Biochemist: The target is a cupin domain-containing protein from Microbispora, possibly just one domain of it: MTANAPTLTRTRLADIAHALATSPDEWIQRVRLSTDGRWYERLHSDDDHEIWLISWLPGQSTGFHDHGGSRGAFAVALGTLREHDVTVERDLHAGDAREFGPDYVHEVRNVSTAPAVSVHVYSPPLSTMSRYDLTDGRLTKVAEEGAEQW

The starting nanobody, numbered sequentially along its chain, is: QVQLQESGGGLVQAGGSLRLSCAASGQTSNVILLGWFRQAPGKEREFVALIYLAEDNTYYADSVQGRFTISRDNAETTVYLQMNSLKPEDTAVYYCAALAPVTTGPVELRFYWGQGTQVTVSS

Structural biologist: All structures and binding effects here are computed predictions, not experimental measurements.

Biochemist: What does L33F do in the nanobody's CDR1?

Structural biologist: It ranks lower than the starting design. The binder's Leu33 rests against target Ile28, whereas phenylalanine yields no reliable model of the complex. The ring may be too bulky, though there are no contacts to judge by.

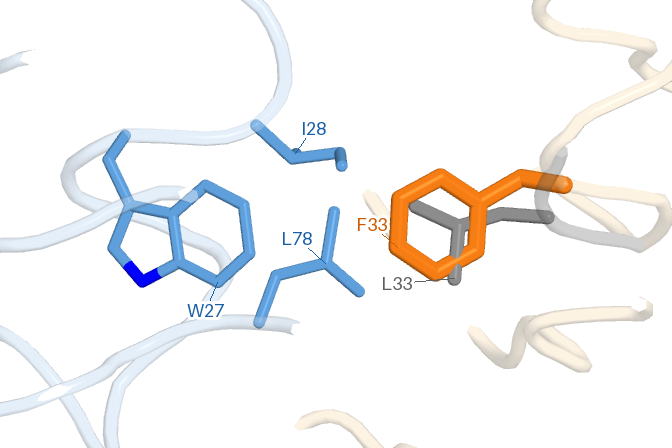
L33F near target Trp27, Ile28 and Leu78, with the old side chain gray, the new one orange and target residues blue. The close-ups each come from a single predicted structure, whose polar contacts are dashed; the discussion ignores those that don't recur across predictions.

Biochemist: What about Y52F in CDR2?

Structural biologist: That is predicted to be severely damaging. Tyr52 lies against target Leu78 and Gly79 and hydrogen-bonds to the backbone of Pro115. Phenylalanine cannot be docked with confidence, and since it lacks only the hydroxyl, that bond probably matters.

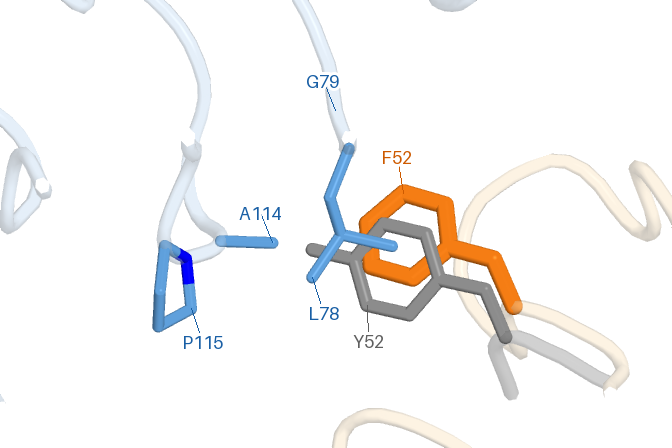
Y52F beside target Leu78, Gly79, Ala114 and Pro115.

Biochemist: How does F111T in CDR3 fare?

Structural biologist: It ranks far higher and becomes the best design so far. Phe111 leans on Ile28 and Gln29 in a target helix. Threonine keeps the Gln29 contact and hydrogen-bonds to the Ile28 backbone. Binder Phe37 also gains contact with target Asp25 and Ile28, although binder Glu55 and Tyr59 lose hydrogen bonds. A small polar residue may let the helix settle closer.

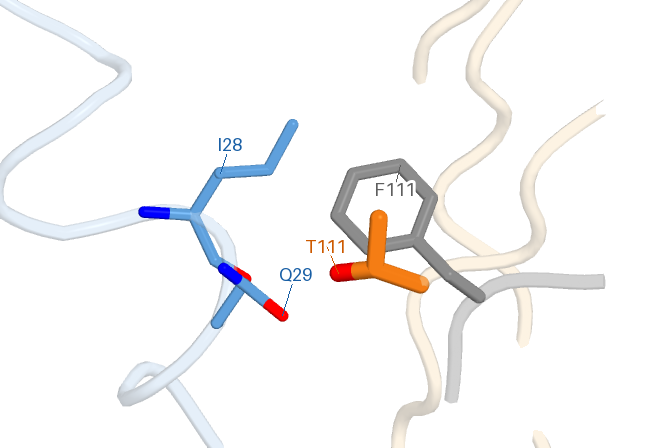
F111T next to target Ile28 and Gln29.

Biochemist: With Thr111 in place, what does I32F do in CDR1?

Structural biologist: The variant ranks much lower. Ile32 only grazes target Leu33 and Leu78. Phenylalanine makes fuller contact with Leu78, but the binder's own Leu33 loses target Trp27, so the ring may unsettle its neighbors.

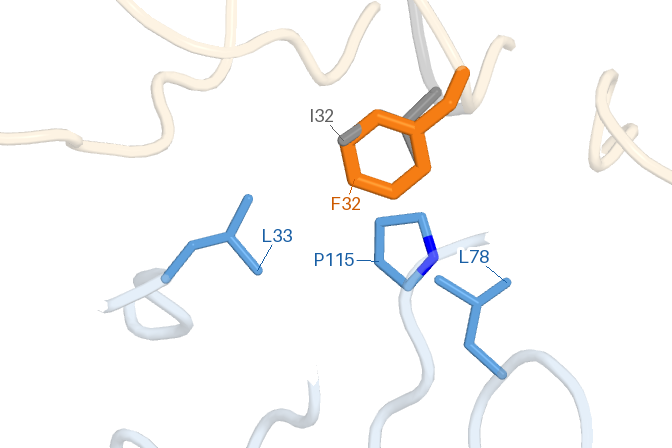
I32F among target Leu33, Leu78 and Pro115.

Biochemist: And L109F in CDR3?

Structural biologist: It is predicted to be advantageous and is carried forward. Leu109 touches target Val31, Arg32 and Leu33. Phe109 centers on that Leu33, adding a hydrogen bond between their backbones, while binder Ile32 gains target Leu33 and Pro115. A few contacts go, including binder Leu99 with target Ile28. The ring plausibly positions CDR3 for backbone pairing.

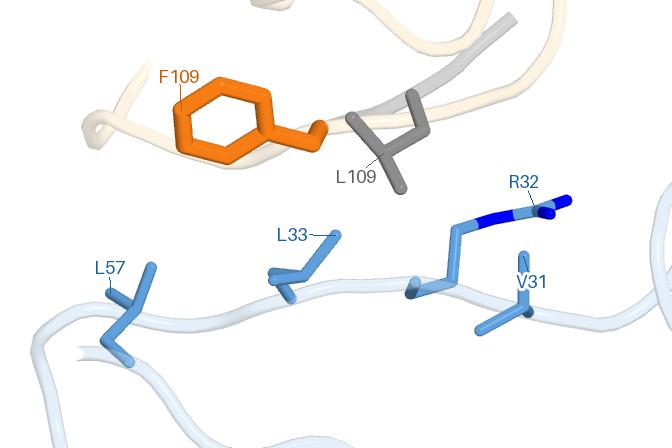
L109F with target Val31, Arg32, Leu33 and Leu57.

Biochemist: What does I32F do alongside Phe109?

Structural biologist: It ranks far below the best design so far. Both side chains touch target Leu33 and Pro115, but the ring costs Phe109 its backbone hydrogen bond. Binder Leu33 and Leu99 each lose a contact too, which suggests crowding.

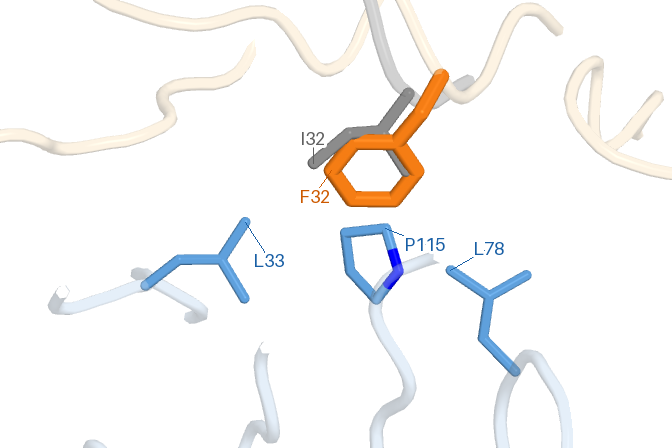
I32F in the Phe109 background, near target Leu33, Leu78 and Pro115.

Biochemist: And I32V?

Structural biologist: Valine ranks higher, so it joins Phe109 and Thr111 in the best design so far. It retains isoleucine's contact with target Pro115 and gives up the one with Leu33. No new contact explains the gain, but a smaller hydrophobic residue may fit a tight space more easily.

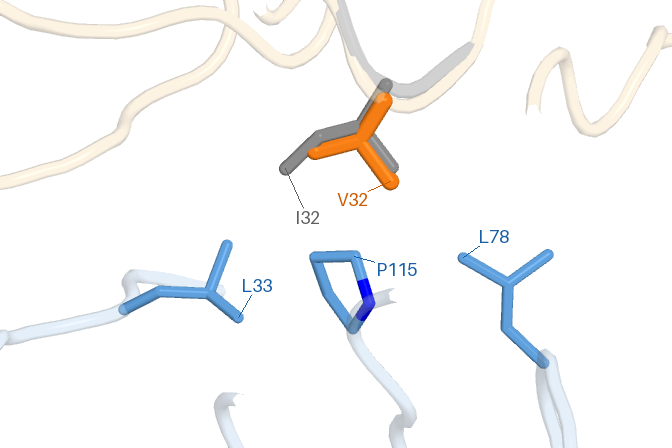
I32V facing target Leu33, Leu78 and Pro115.

Biochemist: What happens with F109L, restoring the original residue?

Structural biologist: The reversal is predicted to be highly damaging. Phe109 now nestles against target Leu33 and Leu57 and pairs with the Leu33 backbone, while leucine leaves the binding mode uncertain. This design appears to depend on the ring's broader hydrophobic surface.

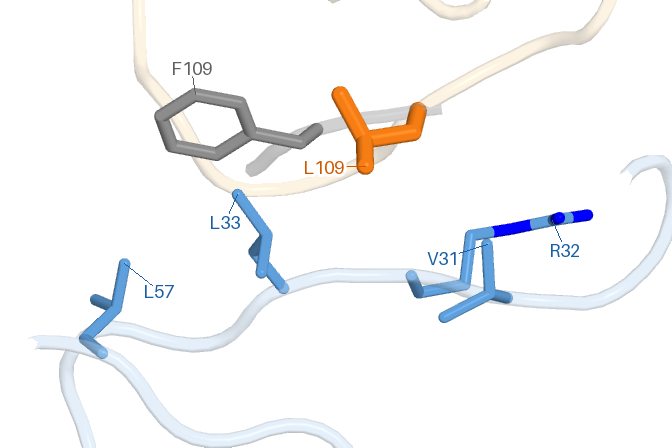
F109L by target Val31, Arg32, Leu33 and Leu57.

Biochemist: How about Y52S?

Structural biologist: It ranks much lower. Serine merely brushes target Ala114 and Pro115, losing tyrosine's packing on Leu78 and Gly79 and its hydrogen bond. Binder Ala54 and Glu55 find new contacts, evidently without compensating. A hydroxyl on so short a side chain seems insufficient.

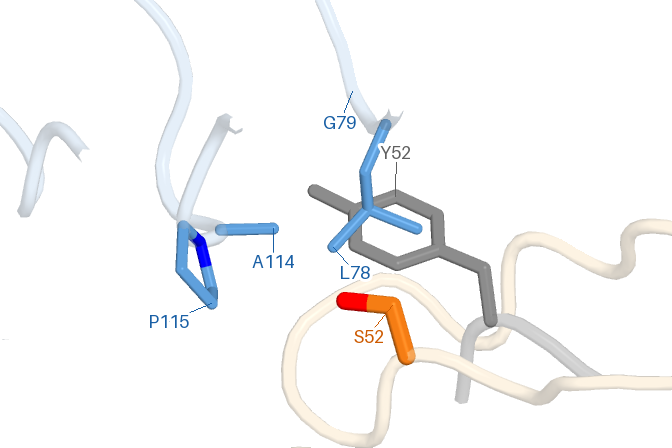
Y52S near target Leu78, Gly79, Ala114 and Pro115.

Biochemist: What comes of Y59W in CDR2?

Structural biologist: The prediction is strongly damaging. Tyr59 sits against target Ala94, and tryptophan reaches Leu78 as well. However, binder Leu33 trades target Ile28 for Trp27, and framework Trp113 loses its hydrogen bond to target Gln29. The larger ring may shift the nanobody against the helix.

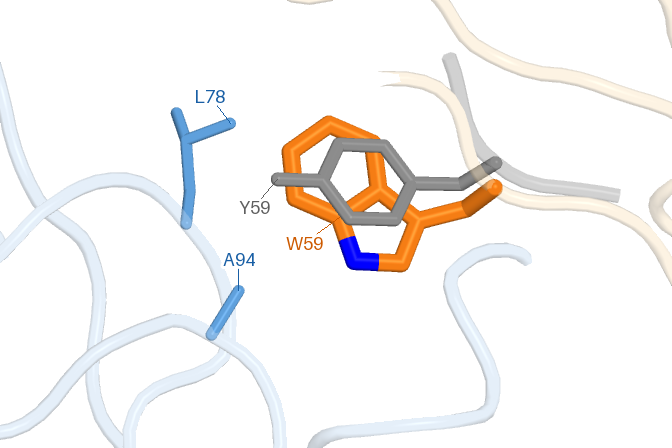
Y59W alongside target Leu78 and Ala94.

Biochemist: And R110K in CDR3?

Structural biologist: It is predicted to be tolerated, ranking about level, and Arg110 stays. The arginine touches target Arg32, bringing two positive charges close. Lysine keeps the contact and is also positive, which may be why little changes.

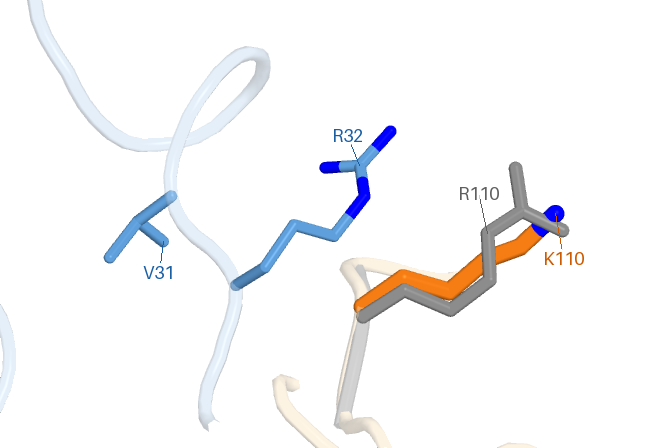
R110K next to target Val31 and Arg32.

Biochemist: What does T111L do?

Structural biologist: Leucine ranks far lower. It touches target Ile28 and Gln29, but its side chain cannot make threonine's hydrogen bond to the Ile28 backbone. Binder Trp113 also loses its hold on both residues. A new salt bridge from binder Glu108 to target Arg32 does not rescue the variant.

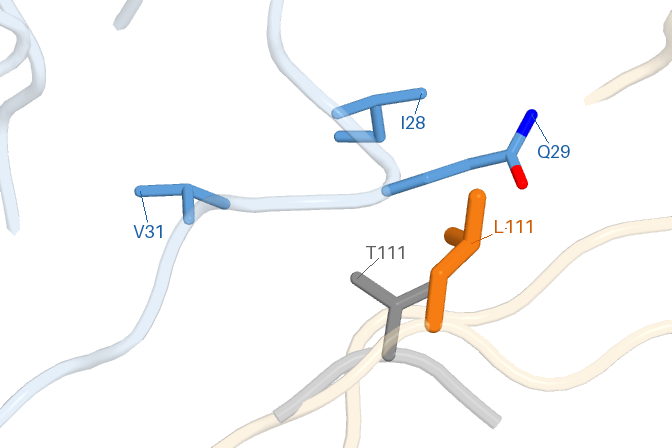
T111L against target Ile28, Gln29 and Val31.

Biochemist: And T111F, the starting residue?

Structural biologist: That is predicted to be very damaging. The ring contacts target Ile28 and Gln29 without the hydrogen bond, and binder Phe37 moves from target Pro24 and Asp25 to Gln29. Both larger, nonpolar residues do poorly here, pointing to threonine's size, its hydroxyl or both.

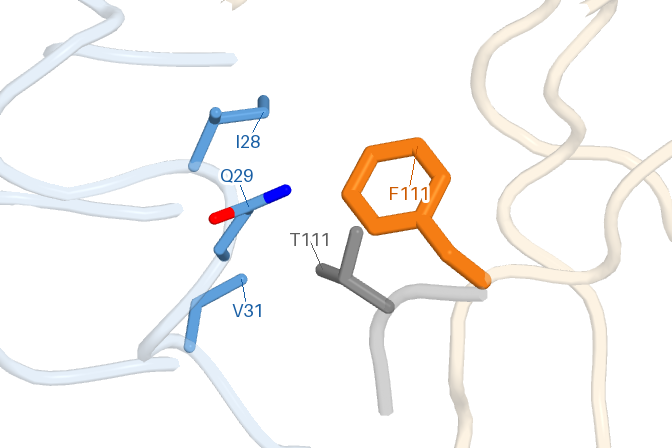
T111F with target Ile28, Gln29 and Val31.

Biochemist: How does Y52N compare?

Structural biologist: It ranks far beneath the best design so far. Asparagine only skims target Ala114 and Pro115, and tyrosine's contacts disappear. Binder Ala54 and Glu55 move onto Ala114, but binder Leu33 loses target Ile28. Taken with phenylalanine and serine, this suggests the position needs ring and hydroxyl together.

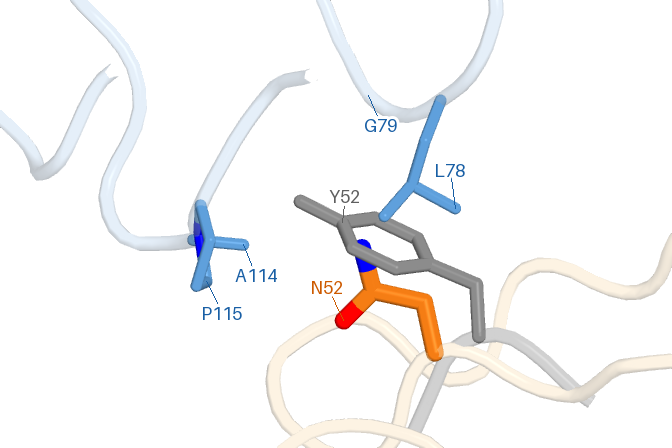
Y52N beside target Leu78, Gly79, Ala114 and Pro115.

Biochemist: What about L50V in CDR2?

Structural biologist: Severe damage is predicted. Leu50 meets Pro24 at the start of the target helix, and valine gives no dependable docking. The shorter side chain might not reach, but the model cannot confirm that.

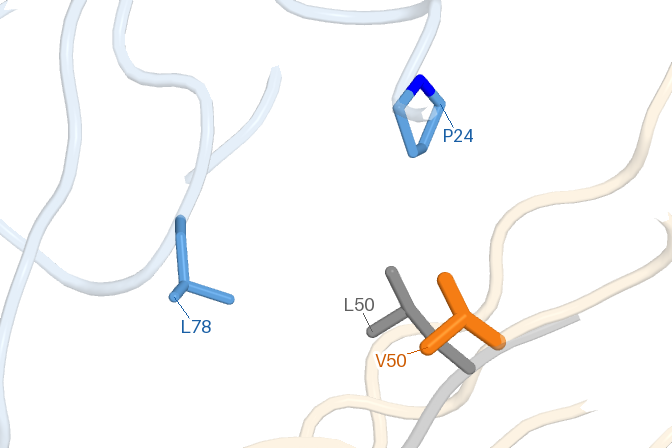
L50V near target Pro24 and Leu78.

Biochemist: And A54V, in the same loop?

Structural biologist: It ranks lower. Ala54 hardly reaches target Ala114. Valine makes that contact properly, but binder Leu99 loses target Leu33. The contacts do not clearly explain how these changes are linked.

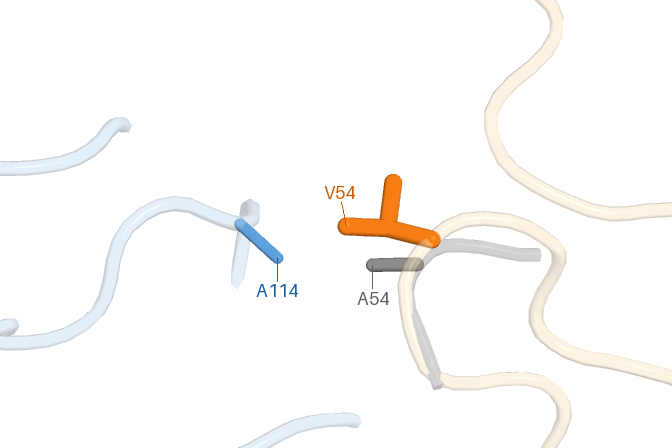
A54V next to target Ala114.

Biochemist: Which design is best overall?

Structural biologist: The I32V/L109F/F111T variant, which ranks far higher than the start and has a confidently predicted interface: QVQLQESGGGLVQAGGSLRLSCAASGQTSNVVLLGWFRQAPGKEREFVALIYLAEDNTYYADSVQGRFTISRDNAETTVYLQMNSLKPEDTAVYYCAALAPVTTGPVEFRTYWGQGTQVTVSS

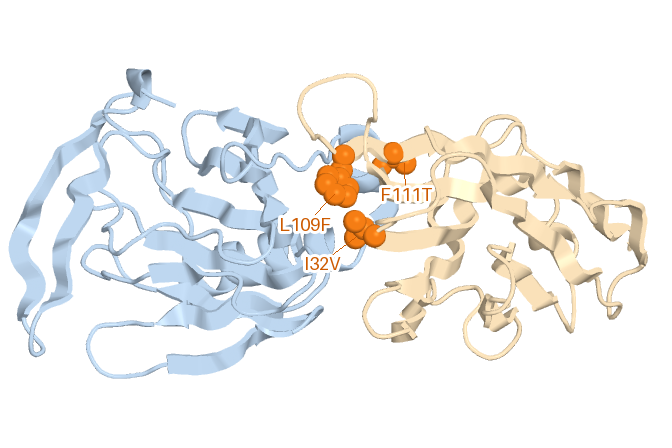
The whole final complex, with the target pale blue, the binder pale orange and side chains that differ from the start as orange spheres.

Biochemist: So what does this target want from a binder?

Structural biologist: The predictions favor hydrophobic cover for the target helix around Pro24 and Ile28, supplied by binder Leu33, Phe37, Phe47, Leu50 and Trp113, with a small hydrogen-bonding threonine at 111. On the following target loop, they favor binder Leu99 against Val31 and Leu33, and a phenylalanine at 109 that touches Leu33 and Leu57 while pairing backbones with Leu33. Target Pro115 is best met by a compact valine at 32 and a tyrosine at 52, whose ring covers Leu78 and Gly79. Position 110 accepts arginine or lysine.

They argue against extra bulk at binder positions 32, 33, 54, 59 and 111, smaller side chains at 50 and 109, and giving up either the ring or the hydroxyl at 52. An added local contact often comes with losses elsewhere, so judge each substitution across the whole interface.